# Fitting a minibinder to an ABC transporter ATP-binding protein

A binder pays for every polar group it pulls out of water, so a surface that mixes oily side chains with charges and exposed backbone is awkward to cover. That was the problem posed by this site on an ABC-2 type transport system ATP-binding protein from Bacillales. The structures here were all modeled, and every effect on binding should be read as a prediction rather than a measurement.

The target: MVWAIEVSNVTKQFAGEVILENVQLKVAQGKSIGIVGGNGSGKSLLFKLICGFEKPTSGQVKIRQQVLGEKLDFPENVGVFINEPGYIELFSGYKNLQFLAAINNKISAKEIKTAMELVGLNPSNKTKVKDYSLGMKQKLGIAQAIMENQDILIFDEPFNALDYKTYQDMKAIIQELKSQRKTILLTSHHFADIEELCDEVYVIEEGKLMPLSISMRETFSQK

The starting 63-residue minibinder: RRRRFLLFAVRNPDTDSFGFVRFVDDATDRSLRAAERLARLFEEEYPDDPSLRVEIIVRERER

Each step made one or two substitutions in the incumbent, the best design up to that point.

## Step 1: F8M and E45D

The binder's Phe8 rested against target Leu100 and Ile103. Its Glu45 touched Ile88 and hydrogen-bonded to the backbone of Glu89, close to that residue's like charge. Predicted binding went down against the incumbent, and the pair was dropped.

Met8 retained only Ile103, while Asp45 kept its hydrogen bond and reached target Leu90. Binder Phe18 also lost its backbone hydrogen bond to target Ile82, which may have contributed.

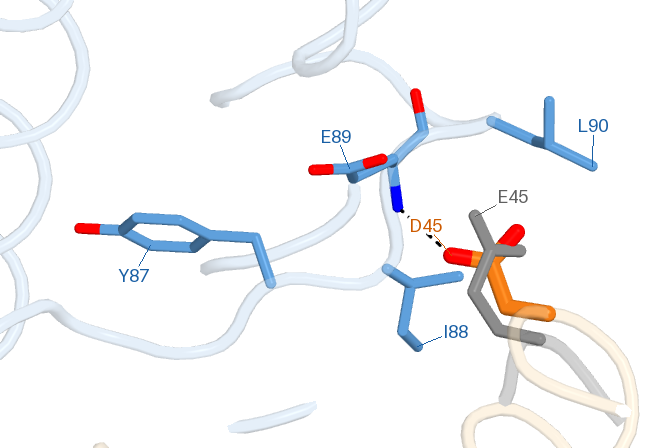
E45D beside target Tyr87, Ile88, Glu89 and Leu90, with the old side chain gray, the new one orange and target residues blue. The close-ups each come from a single predicted structure, whose polar contacts are dashed; the discussion ignores those that don't recur across predictions.

## Step 2: L38R and R63S

Leu38, on the binder's helix, sat against target Ile88, Phe99 and Leu100, while binder Arg63 only grazed Lys71. For this variant, modeled binding deteriorated sharply, and the incumbent stayed.

No reliable pose emerged. Forcing a charge into a hydrophobic patch is the likelier cause, although L38R was never tested alone.

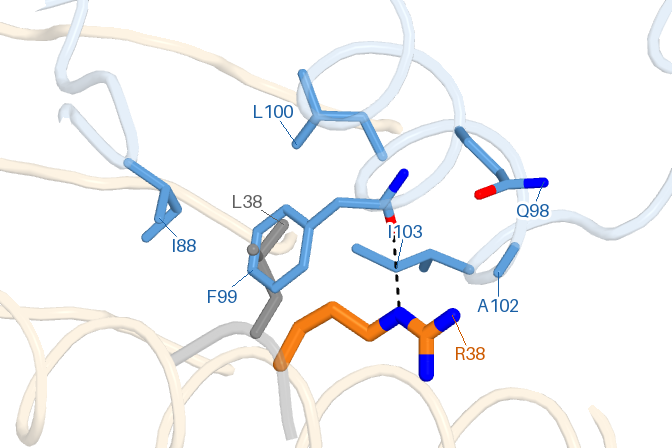
L38R near target Ile88, Phe99, Leu100 and Ile103.

## Step 3: A34V

The binder's Ala34, also helical, touched target Ala102 and Ile103. A34V was predicted to weaken binding and was discarded.

Valine kept both neighbors, so the local contacts explain little. Its branched side chain suits helices poorly and may have shifted the binder, whose Phe18 again lost its bond to target Ile82.

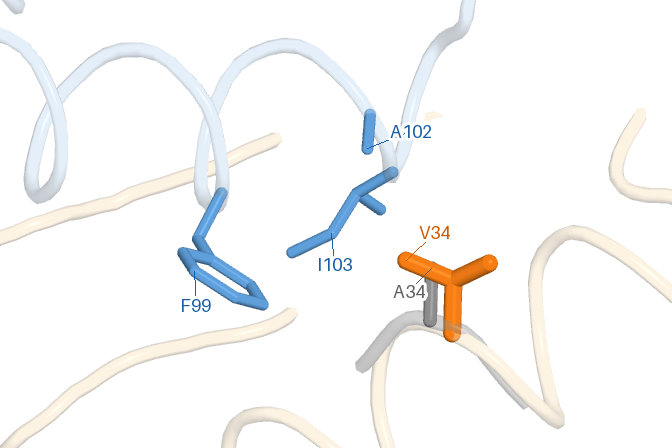
A34V with target Phe99, Ala102 and Ile103.

## Step 4: F23Y

The binder's Phe23 nestled among target Cys51, Phe53, Phe74, Pro75, Val78 and Val80. With F23Y, predicted binding was about flat, and the incumbent stood.

Tyrosine hydrogen-bonded to the Cys51 backbone but gave up packing on Cys51 and Phe53, perhaps an even trade.

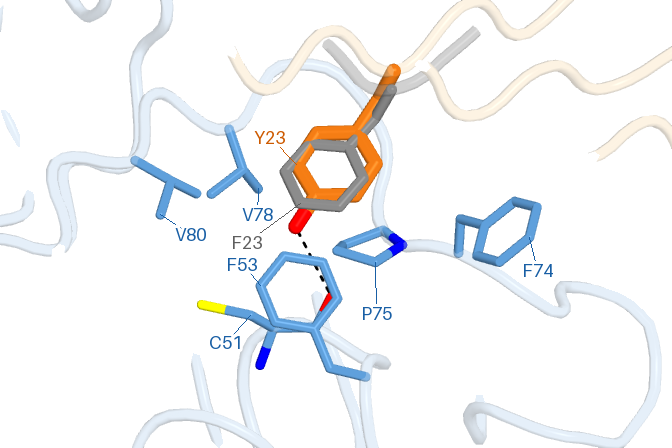
F23Y among target Cys51, Phe53, Phe74, Pro75, Val78 and Val80.

## Step 5: S17P and R59V

Binder Ser17 brushed target Ile82, Asn83 and Glu84, and binder Arg59 lay against Asp73 and Phe74. For this variant, computed binding deteriorated, so neither substitution was kept.

Pro17 packed on Ile82, but the adjacent binder Phe18 lost its backbone bond there, suggesting that proline distorted the strand. Val59 also fell short of target Phe74.

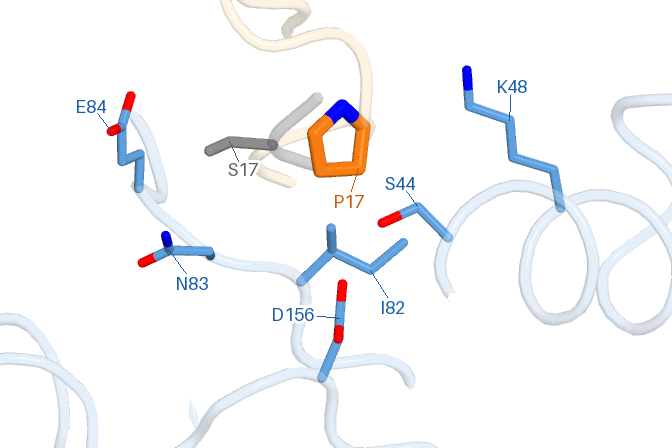
S17P near target Lys48, Ile82, Asn83 and Glu84.

## Step 6: A34D and L38V

On the binder's helix, Ala34 met target Ala102 and Ile103, and Leu38 met Ile88, Phe99 and Leu100. The pair was predicted to weaken binding and was set aside.

Asp34 touched only Ala102, and Val38 exchanged Ile88 and Leu100 for Ile103. A charge beside an oily surface and a shorter hydrophobic side chain could each have hurt.

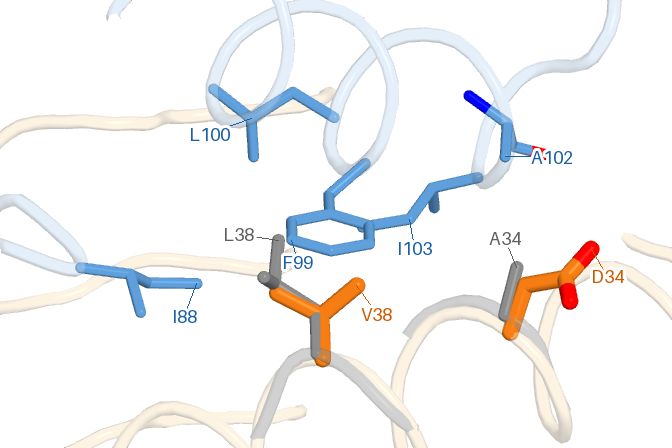
L38V and A34D facing target Ile88, Phe99, Leu100, Ala102 and Ile103.

## Step 7: L6F

The binder's Leu6 made only glancing contact with target Phe74 and Ile103. L6F left predicted binding roughly level, and it was not adopted.

The ring settled on Ile103, while binder Ser31 lost its hydrogen bond to that residue's backbone. The effects may have canceled.

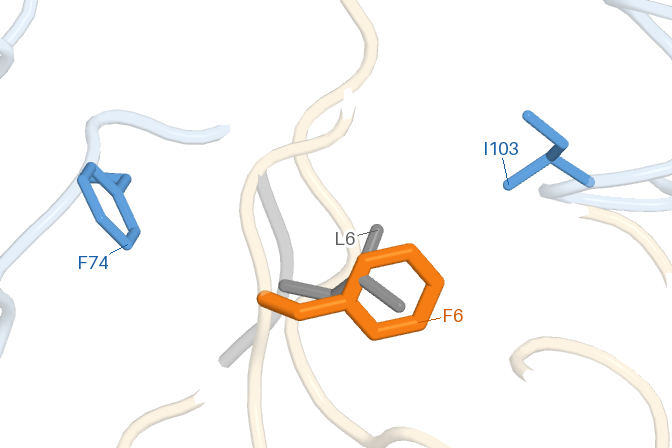
L6F with target Phe74 and Ile103.

## Step 8: F23Y and S31Q

Binder Phe23 occupied the pocket around target Cys51 and Phe74, and binder Ser31 hydrogen-bonded to the Ile103 backbone. For this variant, modeled binding improved, making it the new incumbent.

Tyr23 again bonded to the Cys51 backbone, Gln31 only skimmed Ile103 and Asn104, and binder Ser17 gained a hydrogen bond to the backbone of target Glu84. Since F23Y alone had been neutral, S31Q or the combination probably mattered, though Gln31's own contacts do not show why.

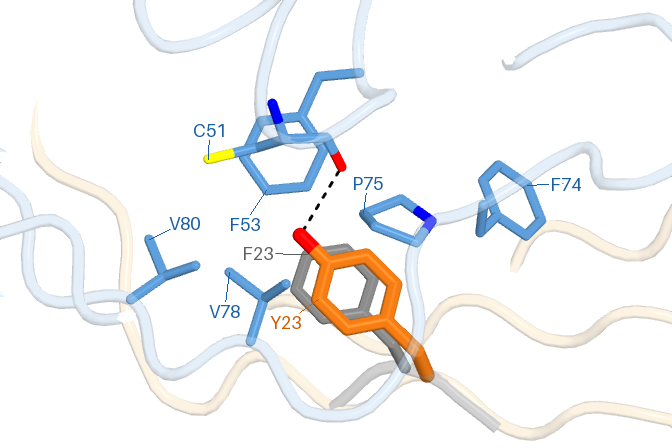
F23Y surrounded by target Cys51, Phe53, Phe74, Pro75, Val78 and Val80.

## Step 9: R3E and A9M

The binder's Arg3 had no lasting target contact, and its Ala9 scarcely reached target Phe53. The substitutions left predicted binding essentially unchanged and were not carried forward.

Glu3 stayed clear of the target. Met9 packed on Phe53, apparently adding little.

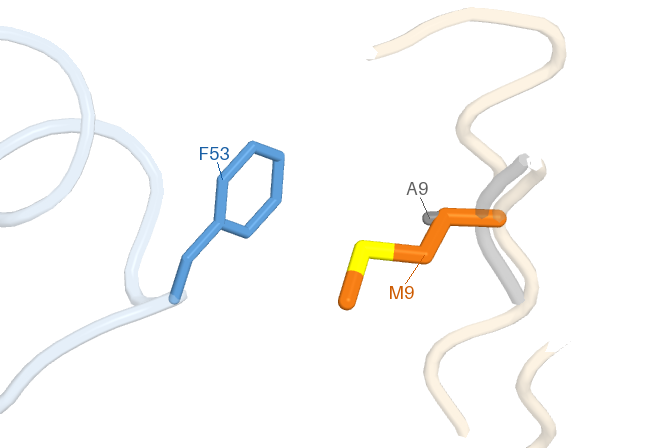
A9M next to target Phe53.

## Step 10: F20N and E45Q

Binder Phe20 packed against target Tyr87, Asn96, Leu100 and Gln144. Binder Glu45 bonded to the backbone of Glu89 and Leu90, still close to Glu89's negative charge. Predicted binding went up, and this pair became part of the incumbent.

Asn20 kept Leu100 and hydrogen-bonded to the Gly86 backbone. Gln45 bonded to the backbone of Tyr87 and Glu89 without the charge repulsion. Both amides plausibly suited this loop's exposed backbone, but their contributions could not be separated.

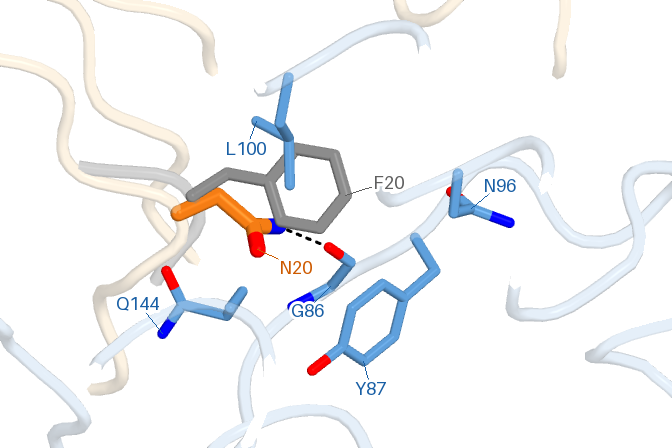
F20N amid target Gly86, Tyr87, Asn96, Leu100 and Gln144.

## Step 11: F42L and Y46N

The binder's Phe42 covered target Gly86, Tyr87 and Ile88, and its Tyr46 hydrogen-bonded to Glu89. For this variant, computed binding deteriorated, and both aromatics were retained.

Leu42 lost Gly86, and Asn46 made no stable contact. The smaller side chains probably left the target loop less well covered.

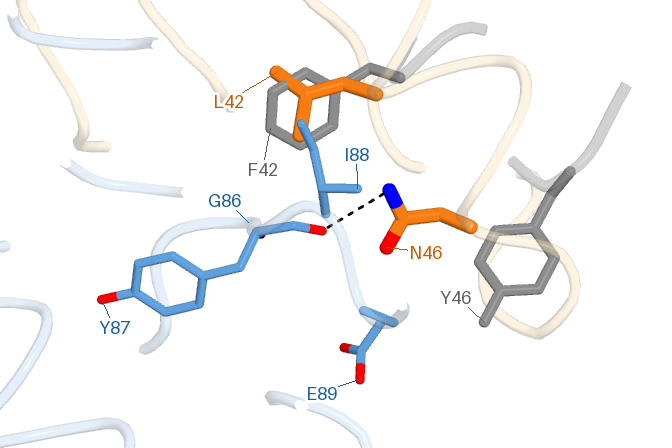
F42L and Y46N along target Gly86, Tyr87, Ile88 and Glu89.

## Step 12: A34Y

In the incumbent, binder Ala34 touched just target Ile103. A34Y was predicted to strengthen binding and was carried forward.

Tyr34 packed on Ala102 and Ile103 and hydrogen-bonded to the Phe99 backbone. Unlike valine or aspartate, tyrosine could apparently lie across the hydrophobic surface and still reach a polar partner.

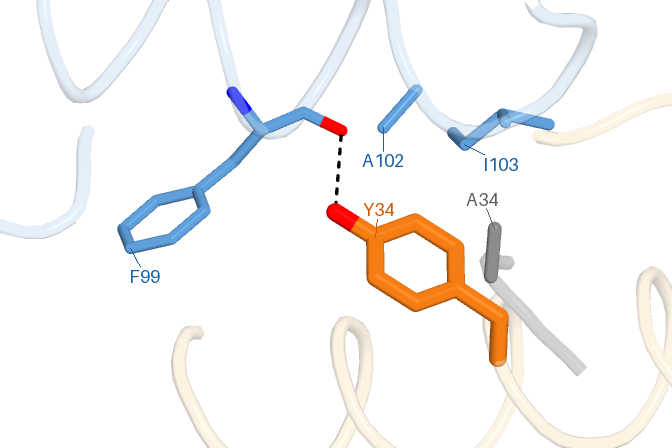
A34Y against target Phe99, Ala102 and Ile103.

## Step 13: F18P and R59E

Binder Phe18 packed on target Lys48, Cys51, Phe53, Val80 and Ile82, pairing backbones with Ile82. Binder Arg59 lay on Asp73 and Phe74, near Lys55's like charge. Predicted binding fell steeply, and the incumbent held.

Pro18 kept most of the packing but lost the backbone bond, as might be expected of a residue with no amide hydrogen. Glu59 lost its packing and put a negative charge beside Asp73. Either could have been costly.

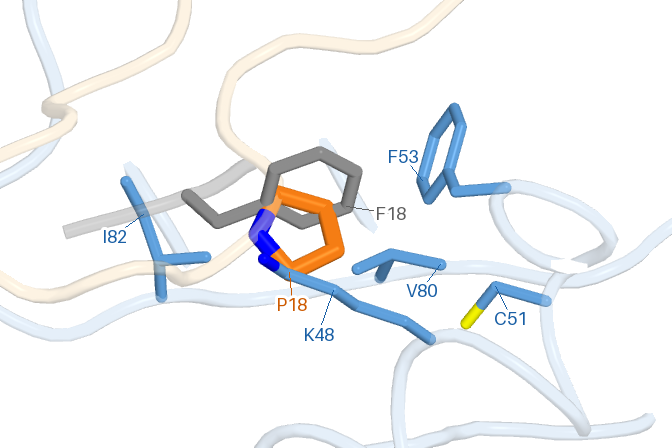
F18P with target Lys48, Cys51, Phe53, Val80 and Ile82.

## Step 14: L7R and F42V

The binder's Leu7 rested on target Gly52, Phe53 and Phe74, and its Phe42 on Tyr87, Ile88 and Leu100. For this variant, modeled binding deteriorated badly, so it was abandoned.

Arg7 bonded to the Gly52 backbone but brought a charge against the aromatic rings, while Val42 kept only Ile88. Both hydrophobic patches were probably compromised at once.

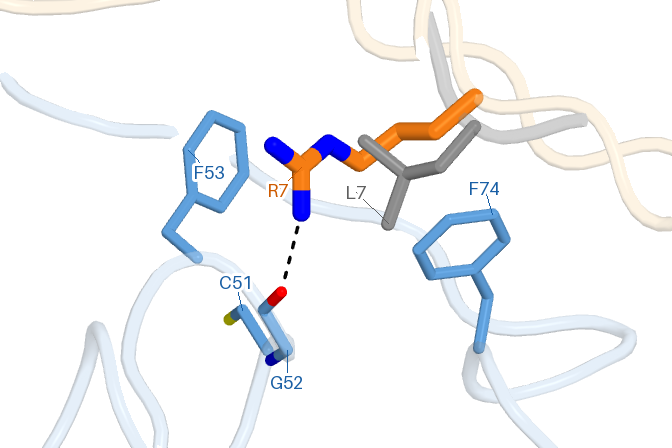
L7R beside target Cys51, Gly52, Phe53 and Phe74.

## Step 15: Y23F and R59L

Binder Tyr23 hydrogen-bonded to the target's Cys51 backbone, and binder Arg59 packed on Asp73 and Phe74. The pair was predicted to weaken binding and was not kept.

Phe23 lost that bond, and Leu59 kept the packing without the positive charge. The earlier neutral swap at position 23 hints that Arg59 mattered, though the background had since changed.

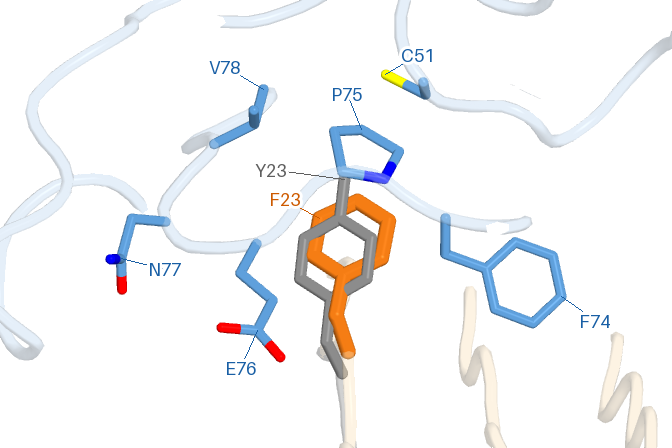
Y23F near target Cys51, Phe74, Pro75, Glu76 and Val78.

## Step 16: L52F

Leu52, in a binder loop, leaned on target Gly86. With L52F, predicted binding went down, and leucine stayed.

The ring hardly met Gly86, and binder Gln45 and Tyr46 lost their hydrogen bonds to target Tyr87 and Glu89, respectively. The added bulk may have disturbed this corner.

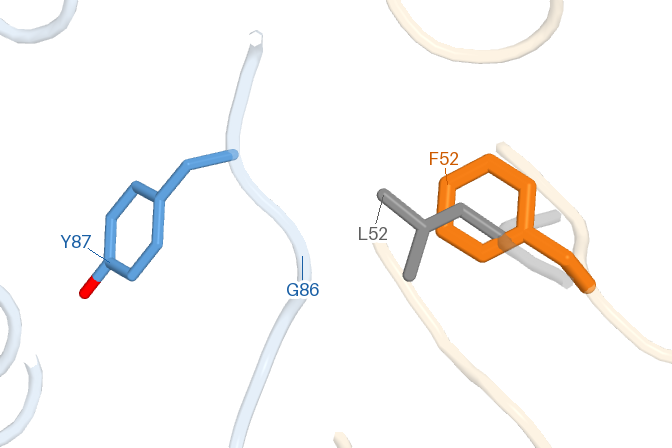
L52F by target Gly86 and Tyr87.

## Step 17: T15V

The binder's Thr15 used its backbone to hydrogen-bond to target Asn83. For the T15V variant, computed binding deteriorated, and the incumbent remained.

Val15 kept that bond, but binder Asp16 lost its own to Asn83. The threonine hydroxyl may have helped shape the loop, though the contacts leave this open.

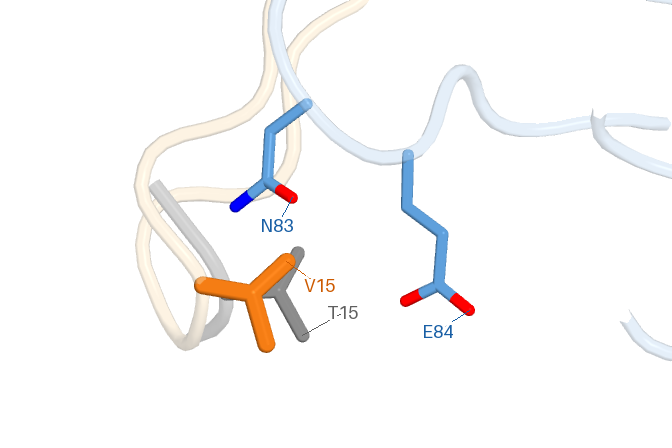
T15V alongside target Asn83 and Glu84.

## Step 18: D16S and F42L

Binder Asp16 made a backbone hydrogen bond to target Asn83, and binder Phe42 packed on Tyr87, Ile88 and Leu100. These substitutions were predicted to weaken binding and were dropped.

Ser16 preserved the bond, whereas Leu42 lost Leu100, as did binder Leu38. Thinner hydrophobic packing is the more evident explanation, but D16S was not ruled out.

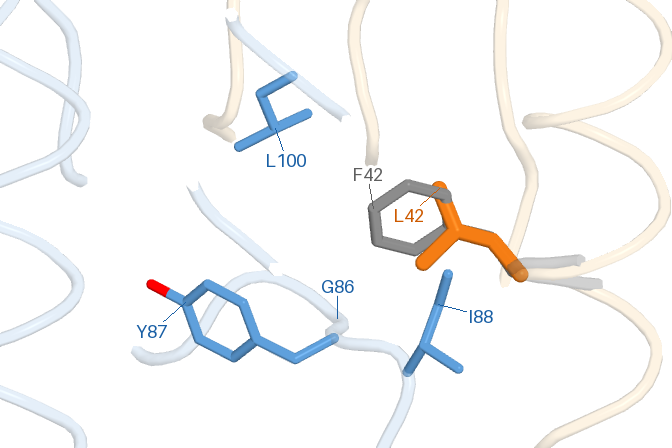
F42L with target Gly86, Tyr87, Ile88 and Leu100.

## What this target wants from a binder

The best design came from step 12 and carried F20N, F23Y, S31Q, A34Y and E45Q. It had a confidently modeled interface and far better predicted binding than the start.

Its sequence: RRRRFLLFAVRNPDTDSFGNVRYVDDATDRQLRYAERLARLFEEQYPDDPSLRVEIIVRERER

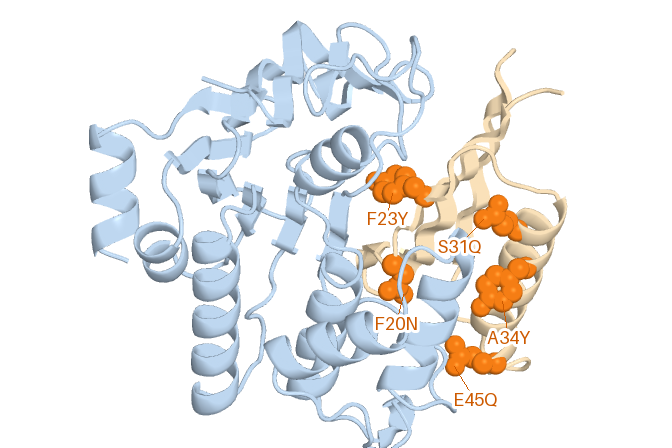
The final complex, with the target pale blue, the binder pale orange and side chains that differ from the start as orange spheres.

The predictions favor hydrophobic cover for two target patches. Binder Leu7, Phe18 and an aromatic at 23 covered the region around target Phe53, Phe74 and Val80, while binder Leu38 and Phe42 covered Ile88, Phe99 and Leu100. Variants with arginine at 7 or 38, or smaller residues at 38 or 42, all fared worse, though each carried a second substitution.

The predictions also favor neutral side chains that can hydrogen-bond to exposed target backbone. The clearest case was binder Tyr34, reaching target Phe99. Binder Asn20 and Gln45 helped as a pair along the target's Gly86 to Glu89 loop, and Gln31 helped alongside Tyr23.

Charges fit best beside opposite charges: binder Arg22 and Arg61 formed salt bridges with target Glu148 and Asp73, and every variant replacing binder Arg59, also near Asp73, had weaker predicted binding. Finally, the models favor keeping binder Phe18 backbone-paired with target Ile82 and preserving binder Thr15 and Leu52, and they argue against valine at 34 and proline at 17 or 18.